# Designing a minibinder against a Bacteroidota thioredoxin domain-containing protein

The target is a thioredoxin domain-containing protein from Bacteroidota.

Target sequence: MKTKSVLIVCLCFFFISVNAQTNTQETADAVMSKAYAQAKKENKKVLLMFHASWCGWCKRMDANMEKPEVKPYFDKNFVITHLTVLEAKDKKHLENPGAMQMMEKYKGGNSGIPYWLIFNSKGKLLADSRDDAGQNLGCPASEKEVSAFLKKLRKTTRISAKERAAVSKAFIIKE

Starting minibinder: QPPPDPWPYDNPSAEFKRELERRGFEALPEALPGGRTRIAVPVPDGADPEEVRRRADAIRREVE

All structures and binding effects described here are model predictions, not experimental findings.

## Trial 1: L28M and E30F

With L28M and E30F, predicted binding is greatly reduced. On the binder's second strand, L28 rests against target W54 and A88, while E30 lies along target W54, C55 and W57 and hydrogen-bonds to the backbone of G56 and W57. Phenylalanine cannot make those bonds, which may explain why the variant has no reliable placement, though L28M could also contribute.

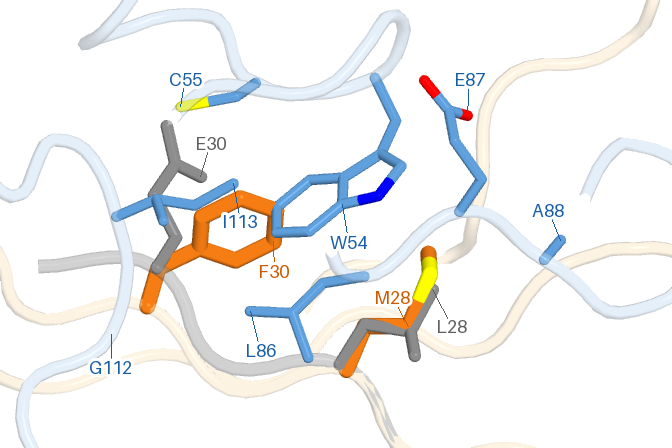
L28M and E30F overlaid on the earlier pose near target W54, C55 and A88, with old side chains gray, new ones orange and target residues blue. Each close-up shows one of several predicted models, with close polar atoms joined by dashes; some don't hold up in repeat predictions, and the text doesn't count them.

## Trial 2: P33Q

P33Q is predicted to bind far worse. Binder P33, further along that strand, sits against target W57 and A141. Flexible, polar glutamine offers neither proline's compact nonpolar ring nor its backbone restraint, and the model cannot settle on a complex.

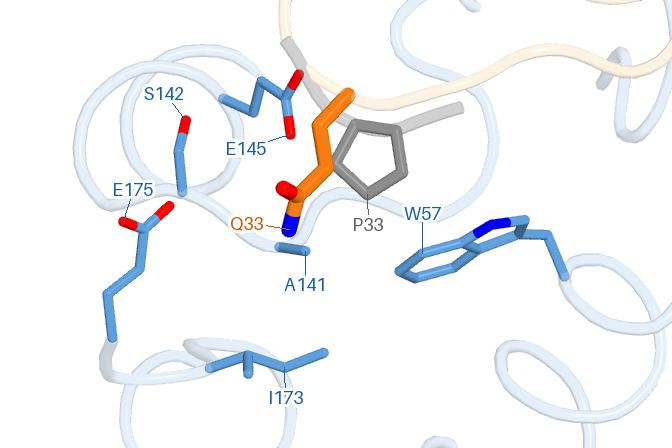
P33Q near target W57 and A141.

## Trial 3: G34V

G34V improves predicted binding and becomes the running best. The binder loop's backbone hydrogen bond to target E145 persists, and no contact is added. Valine may help by restricting a flexible loop, but the contacts themselves offer no explanation.

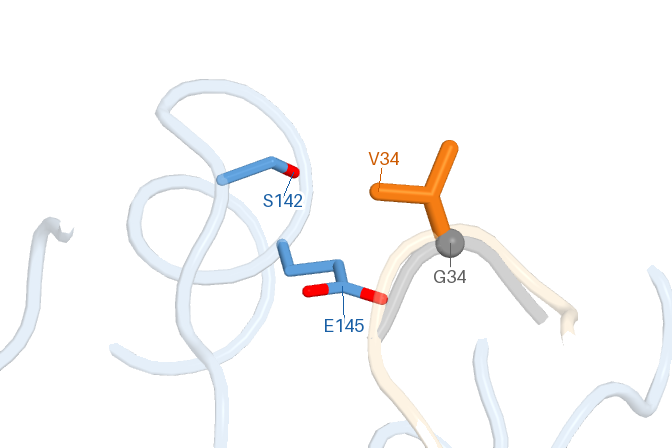
G34V beside target S142 and E145.

## Trial 4: P6Y, E26D and L32I

Together, P6Y, E26D and L32I leave predicted binding essentially unchanged, so none is kept. Binder positions 6 and 32 still touch target W54 and W57, respectively. In a binder loop, D26 retains glutamate's contacts with target A88 and K89 and adds a salt bridge to K89.

Binder G24 gains a backbone hydrogen bond to target K89, the bond to target E145 shifts from V34 to G35, and binder D45 stops resting against target D90. Gains and losses may cancel.

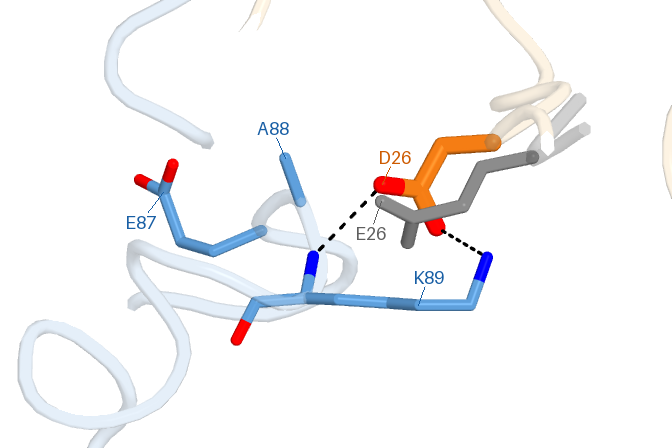
E26D beside target E87, A88 and K89.

## Trial 5: E30I and P33I

Combining E30I with P33I sharply reduces predicted binding. Isoleucine cannot reproduce E30's hydrogen bonds to the target backbone, and it replaces the proline ring beside target W57. Either loss could account for the uncertain placement.

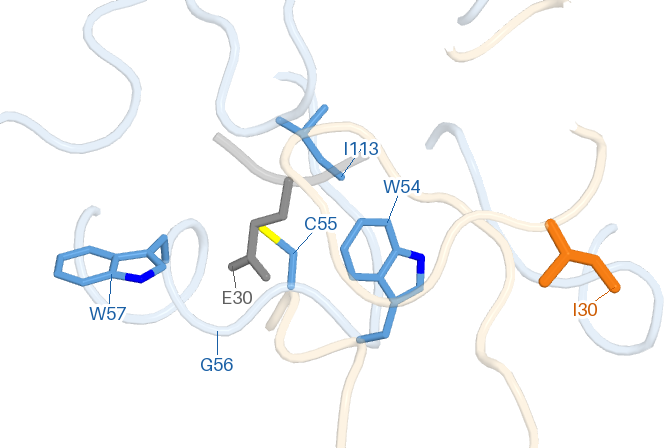
E30I overlaid on the earlier pose, near target C55, G56 and W57.

## Trial 6: P3S and E26R

The P3S and E26R variant underperforms badly in silico. Binder P3 has no consistent target contact, whereas E26 hydrogen-bonds to the backbone of target K89. Arginine brings positive charge toward that lysine, making it the likelier reason no dependable complex emerges, although it is not tested alone.

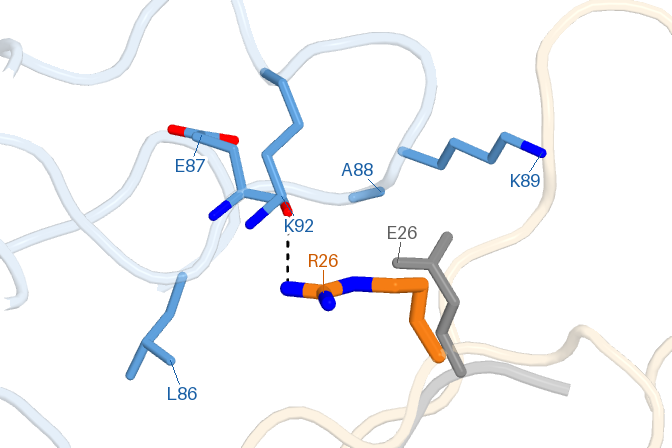
E26R near target A88, K89 and K92.

## Trial 7: A31E, P33E and A40P

Predicted binding drops steeply with A31E, P33E and A40P. Binder A31 pairs backbone to backbone with target I113, and A40, on the third strand, touches target W54. The variant has no trustworthy pose. Glutamates may be poorly accommodated near target I113 and W57, and proline can disrupt a strand, but these effects cannot be separated.

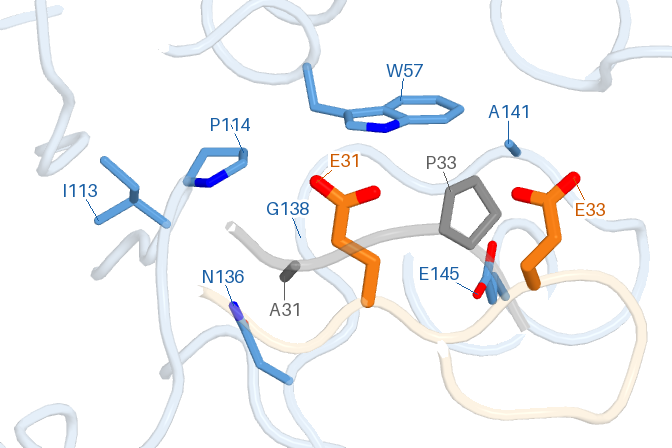
A31E and P33E near target W57, I113 and A141.

## Trial 8: P3D and P29Q

P3D with P29Q is predicted to bind worse. Binder D3 gains a salt bridge to target K91. Q29 preserves proline's contact with target G112 and backbone pairing with I113, but trades the L86 contact for a hydrogen bond to the N110 backbone. Binder P6 and A40 also lose target W54, so the new polar contacts apparently fail to repay the lost nonpolar ones.

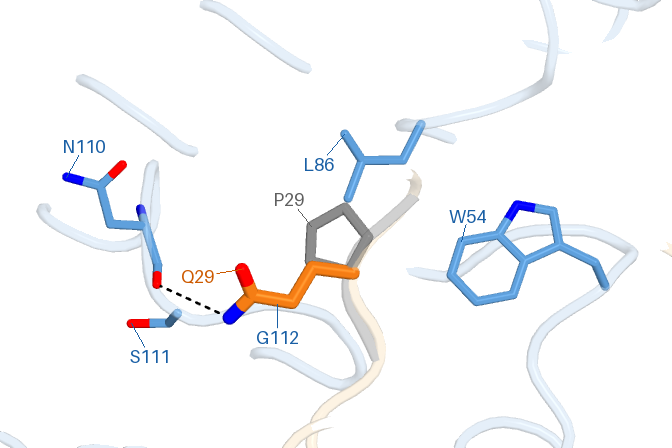
P29Q among target L86, N110 and G112.

## Trial 9: E26Y

E26Y greatly reduces predicted binding. The model can no longer place the binder with confidence once a bulky, neutral ring replaces the carboxylate beside target A88 and K89. Together with the aspartate and arginine variants, this suggests the position prefers an acid.

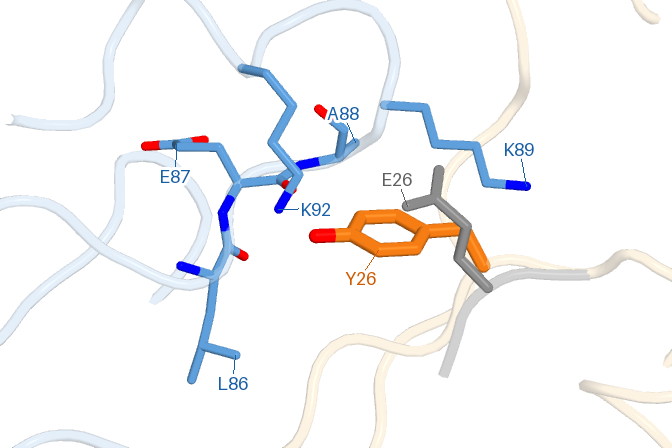
E26Y overlaid on the earlier pose, near target A88 and K89.

## Trial 10: V34Y and P42M

V34Y and P42M together underperform the running best in silico. Binder Y34 keeps the bond to target E145, touches S142 and E175, and hydrogen-bonds to the I173 and E175 backbone. On the binder's third strand, M42 adds target W54 to proline's A88 contact. Binder G35 also bonds to target E145, while L28 loses target A88. The added contacts bring no net benefit, and neither change can be singled out.

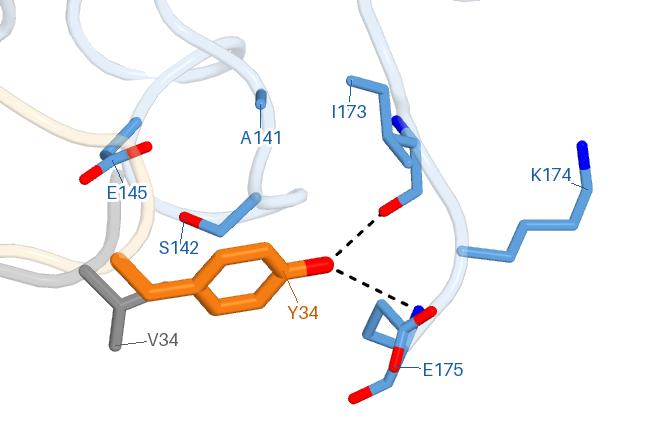
V34Y near target S142, E145, I173 and E175.

## Trial 11: L32I

On its own, L32I reduces predicted binding. Both side chains touch target W57 from the binder's second strand, so the contacts do not explain the difference; branching closer to the backbone may fit less well. In trial 4, the accompanying changes may have offset this cost.

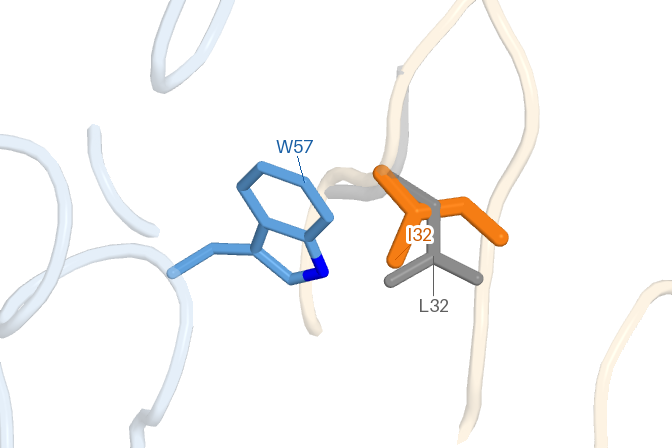
L32I beside target W57.

## Trial 12: L32A

L32A is predicted to bind much worse. Alanine removes most of the binder side chain that meets target W57, and the pose becomes unreliable. Leucine's size and shape both seem to matter, whether for that contact or for supporting the strand.

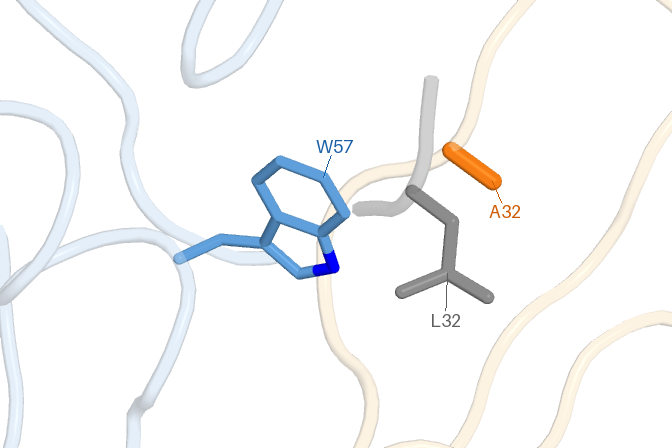
L32A beside target W57.

## Trial 13: P6Y and D45N

With P6Y and D45N, predicted binding is greatly improved, and both join G34V in the running best. On the binder's first strand, tyrosine meets target W54 as proline did, but offers a broader aromatic surface. Binder D45 sat close to target D90, acid against acid; neutral N45 removes that likely repulsion and makes a backbone hydrogen bond to D90. Either change could contribute.

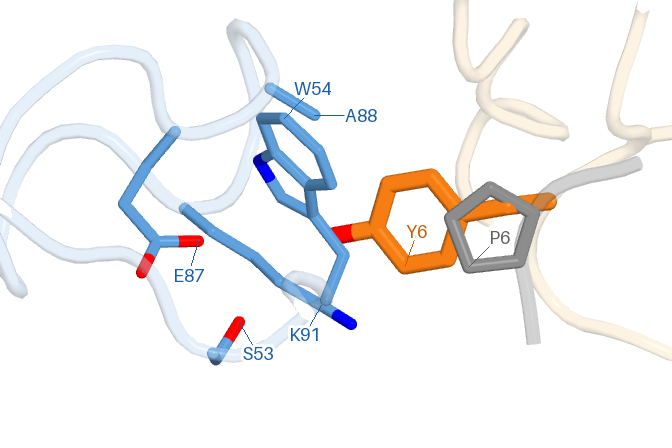
P6Y near target W54, A88 and K91.

## Trial 14: Y6P

The reversion Y6P underperforms heavily in silico, so tyrosine stays. Proline still touches target W54, and binder N45 even gains contact with target D90. This isolates Y6 as important when N45 is present, presumably because its ring covers the tryptophan better.

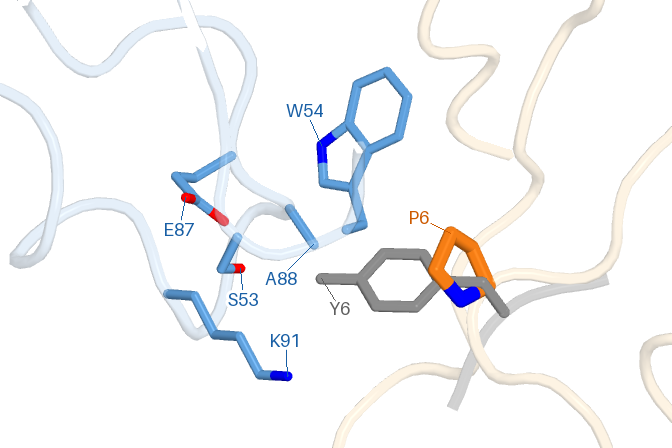
Y6P near target W54, A88 and K91.

## Trial 15: E30K

E30K causes a large fall in predicted binding. The model finds no convincing complex without the binder carboxylate that accepts hydrogen bonds from the backbone of target G56 and W57. These residues begin a helix, where exposed amides favor negative charge. That would explain why lysine fares poorly, and fits the phenylalanine and isoleucine variants too.

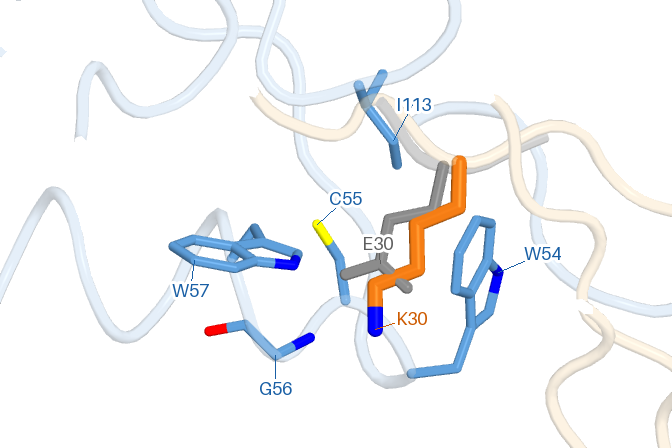
E30K near target C55, G56 and W57.

## Trial 16: P33V

Predicted binding is much reduced by P33V. Instead of resting against target W57 and A141, binder position 33 only grazes target N136, L137, G138 and E145. Valine is small and nonpolar, so those properties are evidently insufficient; proline's ring shape or fixed backbone probably matters.

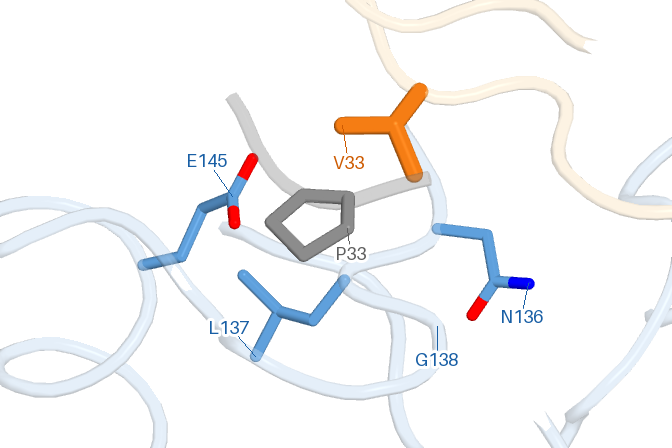
P33V near target N136, L137, G138 and E145, with the earlier binder overlaid on the new pose.

## Trial 17: E26D, V34K and A40F

The combination of E26D, V34K and A40F outperforms the running best in silico and is kept. Binder D26 again forms a salt bridge with target K89. K34 preserves the backbone bond to target E145, touches S142 and pairs its charge with E175. F40 presents an aromatic ring to target W54 where alanine offered a methyl group.

Binder Y6 also gains a hydrogen bond to target K91, G24 bonds through its backbone to target K89, and L28 reaches target E87. The credit belongs to the set.

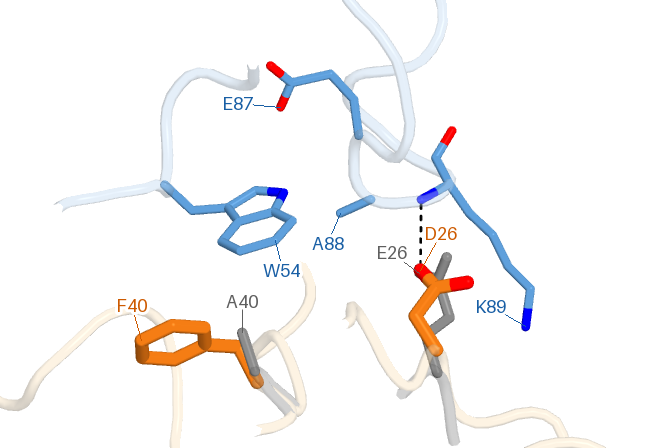
E26D and A40F near target W54, A88 and K89.

## The final design

The trial 17 design is the overall best, carrying P6Y, E26D, G34K, A40F and D45N. It is predicted to bind far better than the start, with a confidently modelled interface.

Final sequence: QPPPDYWPYDNPSAEFKRELERRGFDALPEALPKGRTRIFVPVPNGADPEEVRRRADAIRREVE

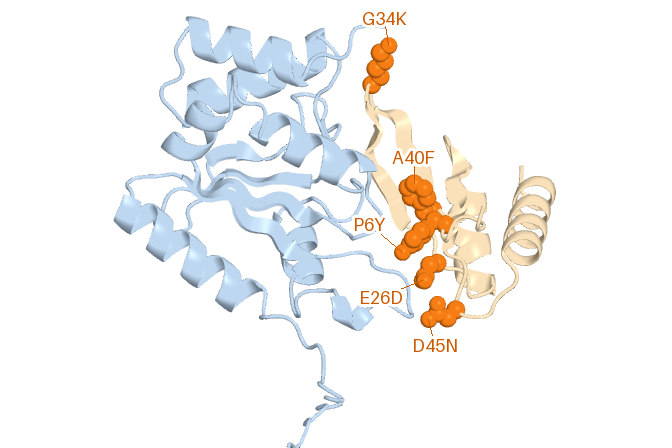
The final complex, with the target pale blue, the binder pale orange and side chains that differ from the start as orange spheres.

## What this target wants

The predictions favor preserving the binder's second strand: P29 and A31 pairing with the backbone of target I113, an acidic E30 at the G56 and W57 backbone, leucine at 32, and proline at 33 against target W57 and A141. They also favor nonpolar cover for target W54, supplied by binder Y6, L28 and F40, with Y6 the best supported by a single change. Binder L28 and P42 also cover target A88.

Around this core, the models favor compatible charges: binder D26 by target K89, K34 by target E175, and neutral N45 by target D90, although these choices succeed as parts of combinations. They argue against replacing binder E30 or P33, shrinking or reshaping L32, putting a bulky or positive residue at 26, and trading nonpolar contact for extra polar bonds.